Target, a DUF2187 domain-containing protein from Lactobacillaceae (possibly a single domain of it): MSELIPQECDVVILKTGERVGLMDQLDETHFLPDYGVETPEQEEKTMAMMPISIDDIEKVVYRPKGTLK

Starting binder, a 124-residue nanobody (VHH): QVQLQESGGGLVQAGGSLRLSCAASGRTSSLKSMGWFRQAPGKEREFVAAVIFYTGRTYYADSVKGRFTISRDNAKNTVFLQMNSLKPEDTAVYYCAGRGIEYYGGSWEVVDYWGKGTQVTVSS

Co-folded model of the target and the binder:
């Protein structure tokens, strides 16, 4: 588990191994995921807007500079 | 609940342009994206374009890339579809769609909203 607690704008690795960006934070533990735009599948999953839980996240791998904490 | 209202449809000659508008009203704070689908007679409804509000990123079906542009009025919950270089195969009913995230029943749920549609007819 990463030492960082996931927050909006973080890039994370899901327990599925997928790399996603965190969009809207819906509550303390739920986010809308951005799966990226490299493939049509990633675009479709992003547009599906299926919320993920902090429990689905393996670790934080990138935190953009200047994001809120 | 959210209501979606399309406008701007009509009859246009091939090679022409139309601009569709969709205004969202009601509890629009739950909306996270808006977009356009279309359905021609005898065919399934197909995706045309969408915008994700959080990122501002736009998405297009391959059949319309380079010809259609989706945009959003930042001051309102209104999206537009600028349709250029229209072809007869673009003839369809165009539906505005919105995707919201609502909390009820103890969980966050995806809710889709649809307009009633506006006819676009492209003559050869």
């Amino acid at each position: 588990m990463s030492e960082l607690i996931p927050q909006e704008c973080d890039v994370v690795i899901l327990k599925t191994g997928e790399r996603v960006g965190l969009m809207d934070q819906l509550d303390e533990t739920h986010f809308l995921p951005d799966y990226g735009v490299e493939t049509p599948e990633q675009e479709e999953k992003t547009m599906a807007m299926m919320p993920i839980s902090i429990d689905d996240i393996e670790k934080v791998v990138y935190r953009p500079k200047g994001t809120l904490k | 609940q959210v209501q979606l209202q399309e406008s701007g449809g009509g009859l246009v000659q091939a090679g022409g342009s139309l601009r569709l508008s969709c205004a969202a009203s009601g509890r629009t704070s739950s909306l996270k994206s808006m977009g356009w689908f279309r359905q021609a007679p005898g065919k399934e409804r197909e995706f045309v374009a969408a915008v994700i509000f959080y990122t501002g990123r736009t998405y297009y079906a391959d059949s319309v890339k380079g010809r259609f542009t989706i945009s959003r009025d930042n001051a309102k919950n209104t999206v537009f579809l600028q349709m250029n270089s229209l072809k007869p195969e673009d003839t369809a009913v165009y539906y505005c769609a919105g995707r919201g995230i609502e909390y009820y029943g103890g969980s966050w749920e995806v809710v889709d909203y649809w307009g009633k549609g506006t006819q676009v007819t492209v003559s050869s």

The site comprised target strands bearing Met23, Asp24, Leu26, Asp27, Leu32 and Asp34, a helix bearing Glu43, Met47 and Ala48, and loop residues including Val37 and Met49 to Pro51. It mixed hydrophobic side chains with acidic ones. The nanobody met it with all three complementarity-determining regions (CDRs) and with framework Phe47. Residues are numbered sequentially along each chain, not by an antibody scheme.

Structures and outcomes alike were computed rather than measured, each design being judged from its predicted interface. Every round edited the parent sequence, meaning the best nanobody up to that point, and was compared with it.

## Round 1: position 99

Arg99Gln, in CDR3, scored level with the parent sequence, which was retained. Arginine had hydrogen-bonded to the backbone of target Met47 and packed against Ala48 and Met49. Glutamine kept the hydrogen bond and the Met49 contact, suggesting that a polar donor mattered more here than a positive charge.

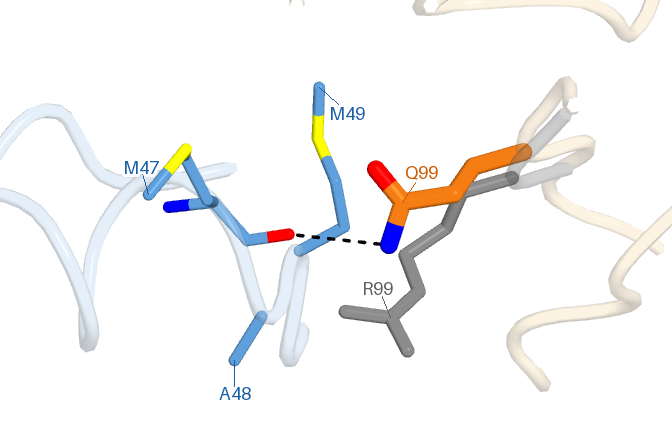
Arg99Gln beside target Met47, Ala48 and Met49, with the old side chain in gray, the new one in orange and target residues in blue. Dashes in these pictures mark polar contacts in a single prediction; some don't hold up in repeat predictions, and the text doesn't count them.

## Round 2: position 33

Ser33Asp, in CDR1, was predicted to destabilize the complex severely and was discarded. The serine had only grazed target Met49, yet the variant could not be placed confidently on the target. A carboxylate may have been costly so near a methionine on an already acidic surface.

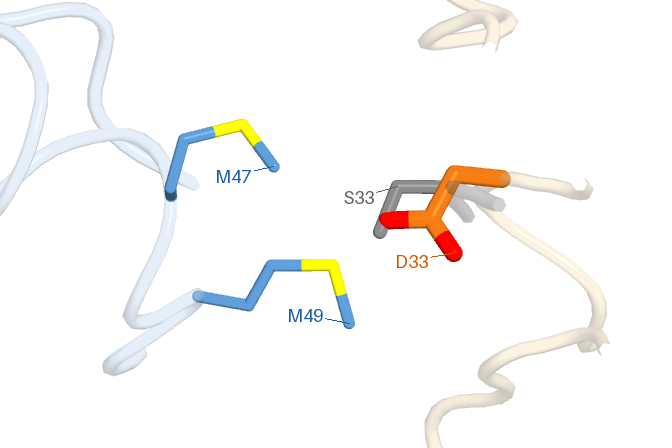
Ser33Asp with target Met47 and Met49.

## Round 3: positions 32 and 108

Lys32Pro + Trp108Tyr scored far below the parent sequence and gave no reliable binding geometry. In CDR1, Lys32 had formed a salt bridge with target Asp24 and lain against Leu32 and Met49. In CDR3, Trp108 had covered target Leu26, Asp27, His30 and Pro51, hydrogen-bonding to Asp27. Either the lost charge or the smaller ring could have been responsible.

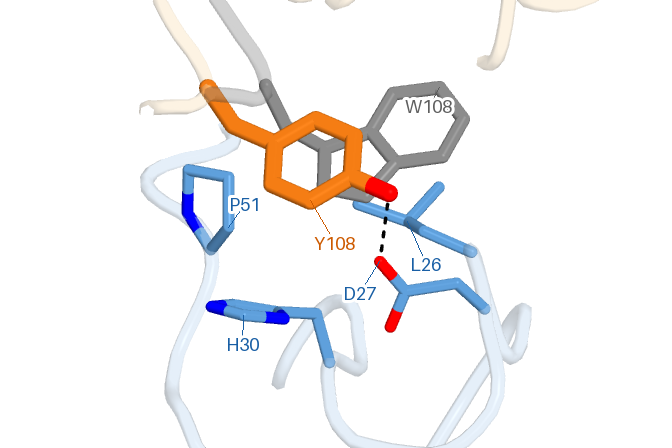
Trp108Tyr with target Leu26, Asp27, His30 and Pro51.

## Round 4: positions 54 and 99

By the model, Tyr54Leu + Arg99Ile was much less likely to bind, and its placement was uncertain. Tyr54, in CDR2, had hydrogen-bonded to target Glu8 and rested on Met23 and Asp24, while Arg99 had bonded to the Met47 backbone. Neither new side chain could form hydrogen bonds, a plausible cause that could not be assigned to one position.

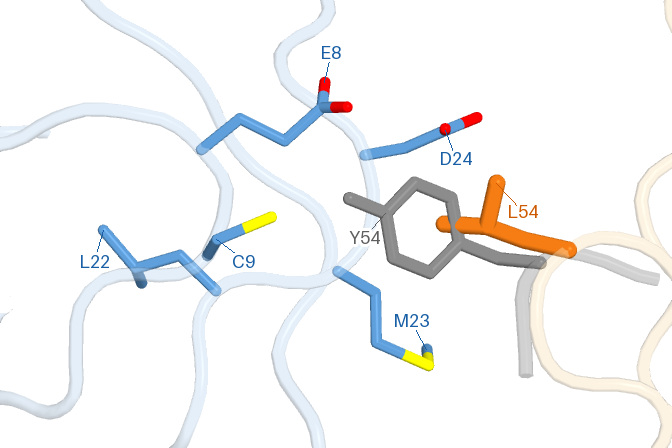
Tyr54Leu with target Glu8, Cys9, Leu22, Met23 and Asp24.

## Round 5: position 59

Tyr59Ile, in CDR2, was predicted to stabilize the complex and became the parent sequence. Isoleucine kept the tyrosine's contacts with target Glu43 and Met47 and added Val37. Elsewhere, binder Tyr54 reached target Cys9, while binder Ile52 and Ile101 lost target Met47 and Met49, respectively. A compact aliphatic group apparently fitted against the helix better than the aromatic ring.

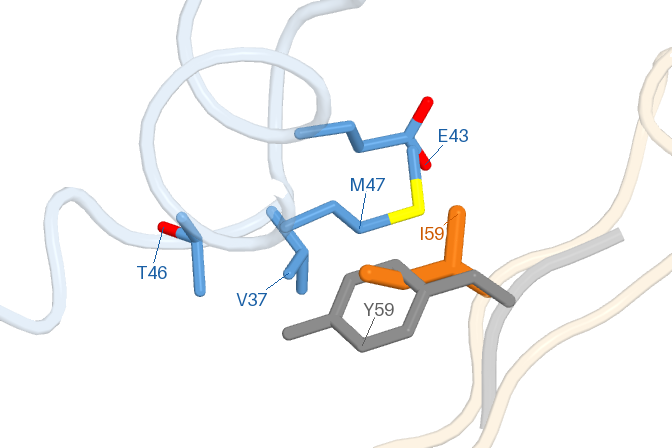
Tyr59Ile with target Val37, Glu43, Thr46 and Met47.

## Round 6: positions 33 and 55

Ser33Trp + Thr55Ser scored well below the parent sequence, a large setback. Tryptophan kept the contact with target Met49, added Met47 and hydrogen-bonded to its backbone, but Ser55 in CDR2 lost the threonine's hold on Met23. Binder Lys32 also stopped packing against target Asp24, and Tyr54 lost its bond to target Glu8. The new contacts seemed to come at the expense of established ones.

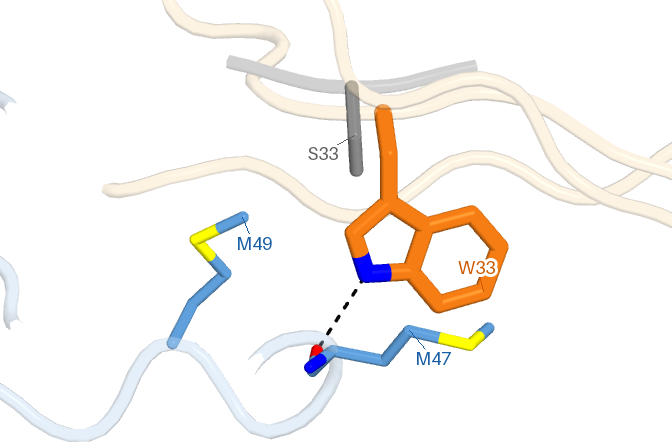
Ser33Trp with target Met47 and Met49.

## Round 7: positions 33 and 57

Ser33Asn + Arg57Gly made binding much less likely, by the model. Asparagine only brushed target Met47 and Met49, where serine had packed against Met49. Glycine gave up the CDR2 arginine's contact with target Val37 and removed a positive charge near acidic residues. Binder Ile52 also lost target Met49, and the effects of the two edits could not be separated.

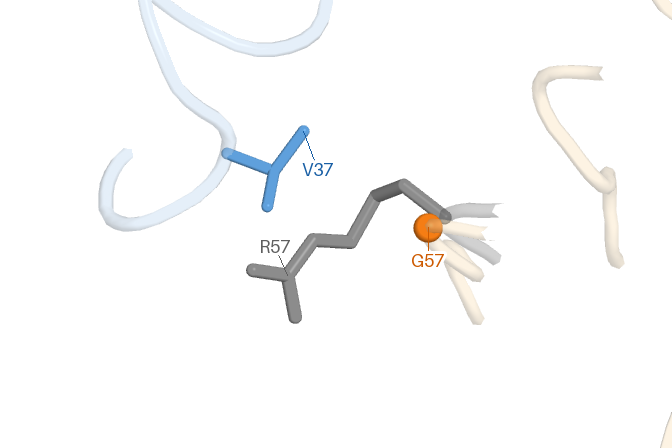
Arg57Gly with target Val37.

## Round 8: position 32

Lys32His was predicted to destabilize the complex sharply, leaving no dependable pose. Histidine is shorter than lysine and mostly neutral, so it probably could not pair with target Asp24 while also lying along Leu32 and Met49. As a lone edit, it showed that the prediction was sensitive to this lysine.

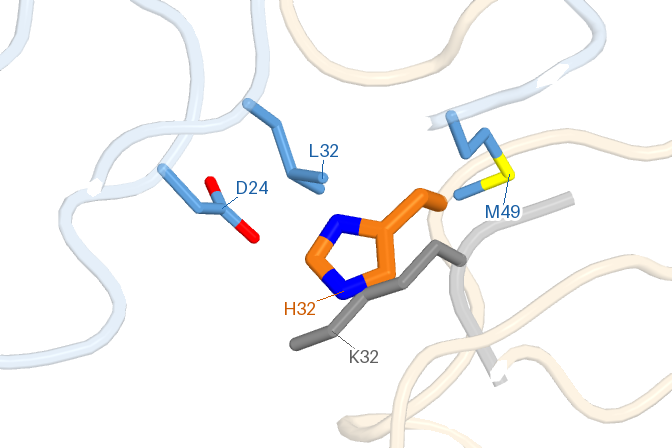
Lys32His with target Asp24, Leu32 and Met49.

## Round 9: positions 59 and 101

Ile59Pro + Ile101Val scored above the parent sequence, and both edits were carried forward. Proline kept target Glu43 and Met47 but not Val37, and valine in CDR3 preserved the packing on target Leu26 and Leu32. Binder Arg57 gained a salt bridge with target Glu43, and Ile52 traded target Met23 and Met49 for Met47. The smaller side chains may have let the nanobody settle against the helix, although neither was tested alone.

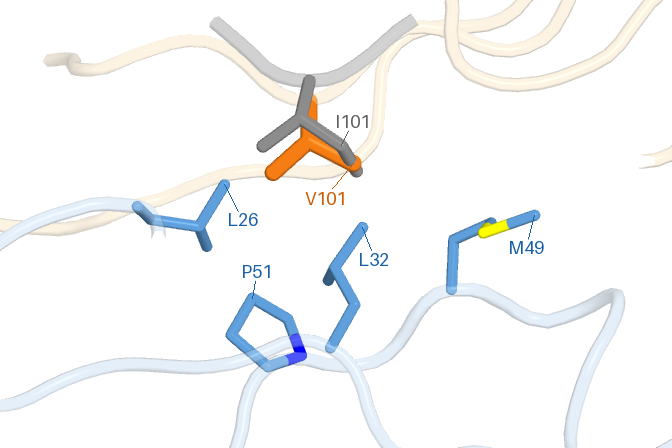
Ile101Val with target Leu26, Leu32, Met49 and Pro51.

## Round 10: position 55

Thr55Ile left the predicted stability of the complex essentially unchanged and was not adopted. Both side chains packed against target Met23, and binder Ile52 regained its contact with that methionine. The threonine hydroxyl therefore appeared dispensable, while the extra hydrocarbon brought no clear benefit.

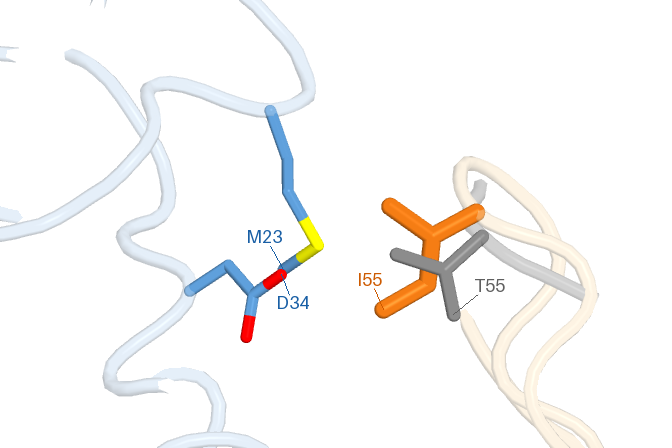
Thr55Ile with target Met23 and Asp34.

## Round 11: positions 32 and 33

With Lys32Trp + Ser33Leu, the nanobody was far less likely to bind, by the model, and no trustworthy complex emerged. The pair removed the salt bridge to target Asp24 and enlarged a residue that had scarcely reached Met49. Added hydrophobic bulk in CDR1 apparently could not replace the original arrangement.

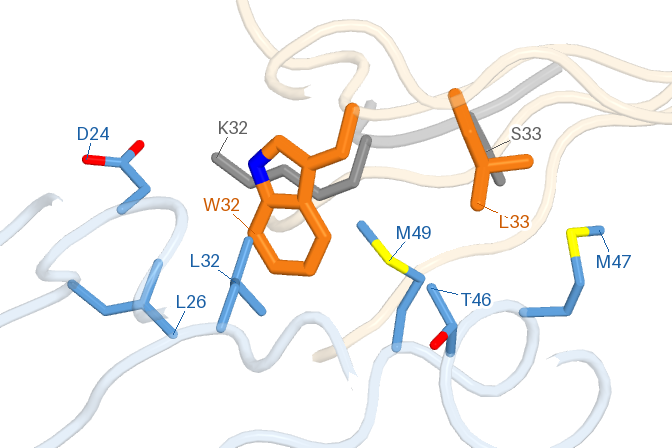
Lys32Trp + Ser33Leu with target Asp24, Leu26, Leu32, Thr46, Met47 and Met49.

## Round 12: position 110

Val110Tyr, in CDR3, scored far below the parent sequence. Valine had rested against target Met49 and Met50, whereas the tyrosine variant had no well-defined position on the target. The ring was probably too large for the space beside this loop.

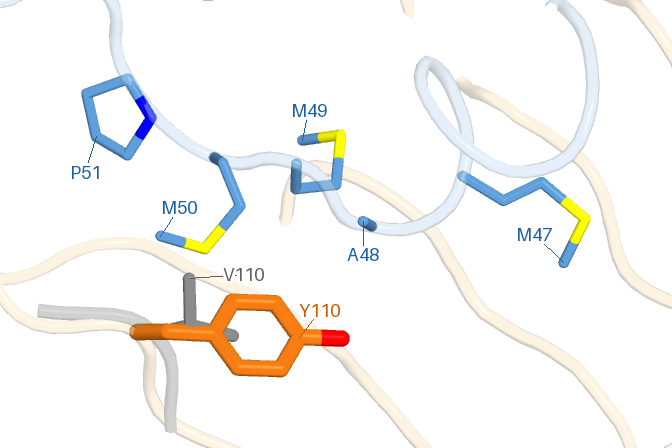
Val110Tyr with target Met47, Ala48, Met49, Met50 and Pro51.

## Round 13: positions 33 and 99

Ser33Gly + Arg99Phe was predicted to destabilize the complex greatly. Glycine, like serine, made only marginal contact with target Met49. Phenylalanine merely skimmed Met47 and Met49, losing the arginine's backbone hydrogen bond and its packing on Ala48. This fitted a need for a donor at position 99, although glycine might also have loosened CDR1.

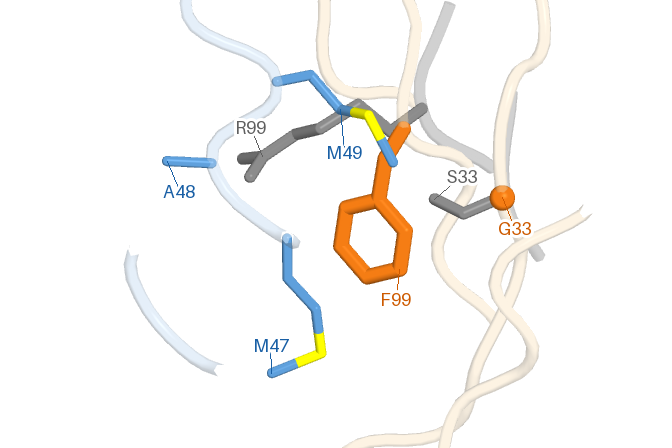
Arg99Phe + Ser33Gly with target Met47, Ala48 and Met49.

## Round 14: positions 54 and 108

Tyr54Val + Trp108Ile scored far below the parent sequence, with no confidently modelled interface. Aliphatic groups replaced the side chains that had hydrogen-bonded to target Glu8 and Asp27. Isoleucine also offered much less surface for covering target Leu26, His30 and Pro51. Either change could have accounted for the result.

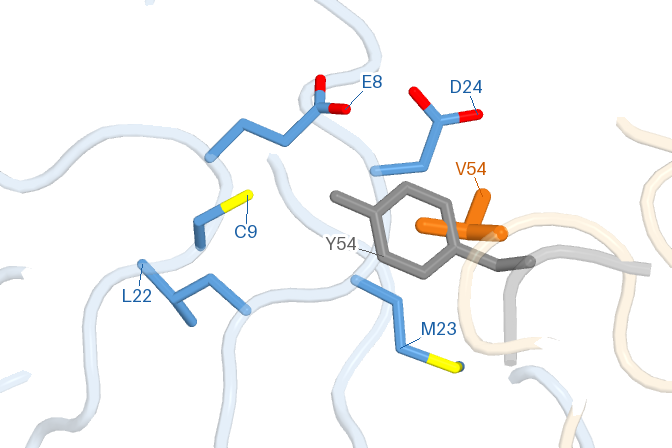
Tyr54Val with target Glu8, Cys9, Leu22, Met23 and Asp24.

## Round 15: positions 32 and 101

The model rated Lys32Arg + Val101Trp much less likely to bind and could not position it reliably. Arginine retained the charge that had paired with target Asp24, but in a bulkier group. Tryptophan may have overfilled the space that valine occupied against target Leu26 and Leu32, so whether arginine alone would be tolerated remained open.

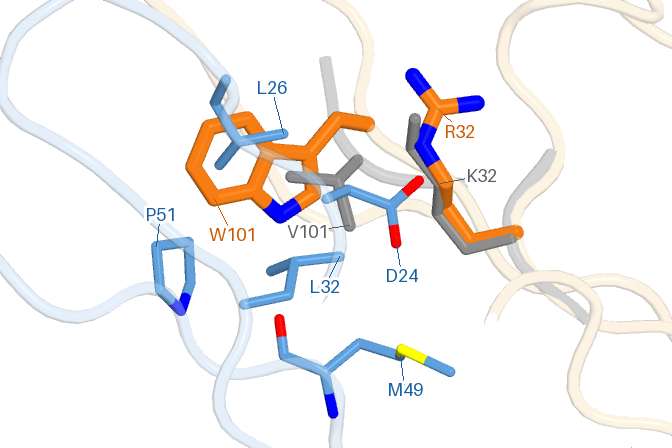
Val101Trp + Lys32Arg, with the variant laid onto the earlier design's pose, beside target Asp24, Leu26, Leu32, Met49 and Pro51.

## Round 16: positions 33 and 52

A large predicted destabilization followed Ser33Asp + Ile52Phe, and the pose was unresolved. Ile52, in CDR2, had packed against target Met47, and Ser33 had lightly touched Met49. Because the aspartate alone had been heavily penalized in round 2, this variant said little about phenylalanine.

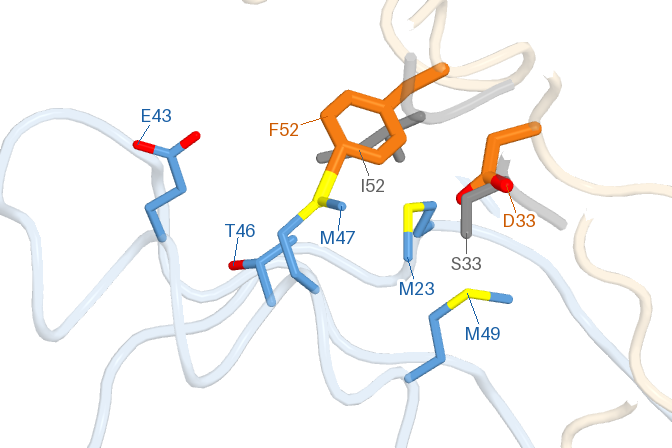
Ile52Phe + Ser33Asp with target Met23, Glu43, Thr46, Met47 and Met49.

## Round 17: positions 54 and 55

Tyr54Ser + Thr55Ile was predicted to stabilize the complex and became the parent sequence. Serine gave up the tyrosine's contacts with target Glu8 but hydrogen-bonded to Asp24 and the Met23 backbone. Ile55 kept the packing on target Met23, which binder Ile52 joined. Since Thr55Ile alone had been neutral, the gain probably came from serine bonding directly to the strand, perhaps helped by its new neighbor.

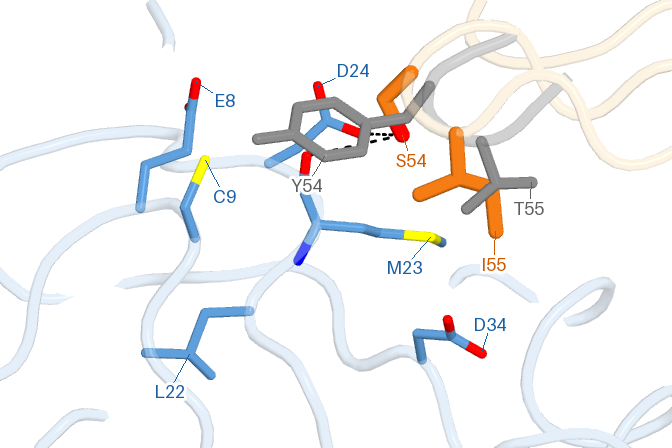
Tyr54Ser + Thr55Ile with target Glu8, Cys9, Leu22, Met23, Asp24 and Asp34.

## Round 18: position 108

Trp108Lys scored below the parent sequence and was not kept. The nanobody adopted a different pose, in which lysine touched target Val37 instead of the Leu26, Asp27, His30 and Pro51 patch. The broad indole ring and its bond to Asp27 had probably helped to set the original orientation.

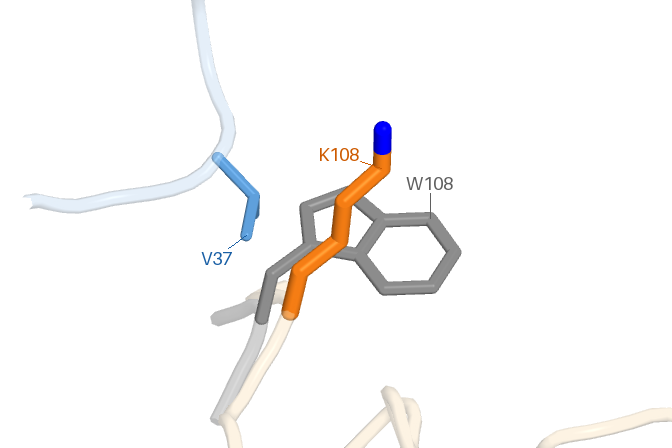
Trp108Lys with target Val37, with the old binder laid onto the new pose.

## Final design

The best design was the one from round 17, which differed from the start by Tyr54Ser + Thr55Ile + Tyr59Pro + Ile101Val. It scored far above the starting nanobody and had a confidently predicted interface.

Final sequence: QVQLQESGGGLVQAGGSLRLSCAASGRTSSLKSMGWFRQAPGKEREFVAAVIFSIGRTPYADSVKGRFTISRDNAKNTVFLQMNSLKPEDTAVYYCAGRGVEYYGGSWEVVDYWGKGTQVTVSS

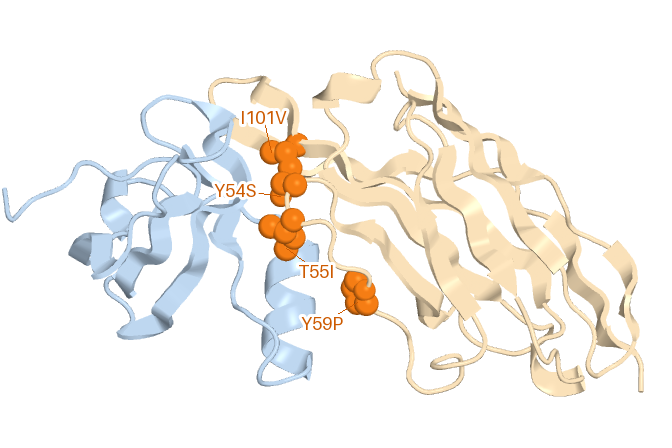
The whole final complex, with the target in pale blue, the binder in pale orange and the side chains that differ from the start as orange spheres.

## What the predictions favored

The predictions favored compact side chains on the target's hydrophobic surface. Binder Ile52 and Ile55 covered target Met23, while Phe47, Ile52 and Pro59 gathered around target Met47. Binder Val101 met target Leu26 and Leu32, and Val110 met Met49 and Met50. The main exception was binder Trp108, whose large ring spanned the patch around target Asp27 and hydrogen-bonded to it.

Polar groups were favored where they had specific partners. Binder Lys32 paired with target Asp24, and Arg57 with Asp34 and Glu43. Position 54 did best with a small hydroxyl side chain reaching target Asp24 and the Met23 backbone. Position 99 appeared to need a donor for the target Met47 backbone, supplied about equally well by arginine or glutamine.

The clearest changes to avoid, each tested alone, were histidine at binder position 32, aspartate at 33, lysine at 108 and tyrosine at 110. Paired edits also argued, less firmly, against nonpolar side chains at 54 and 99 and added bulk at 101. Every variant that replaced Lys32, Ser33 or Trp108 scored below its parent sequence, so the predictions favored keeping these residues and refining the fit around them.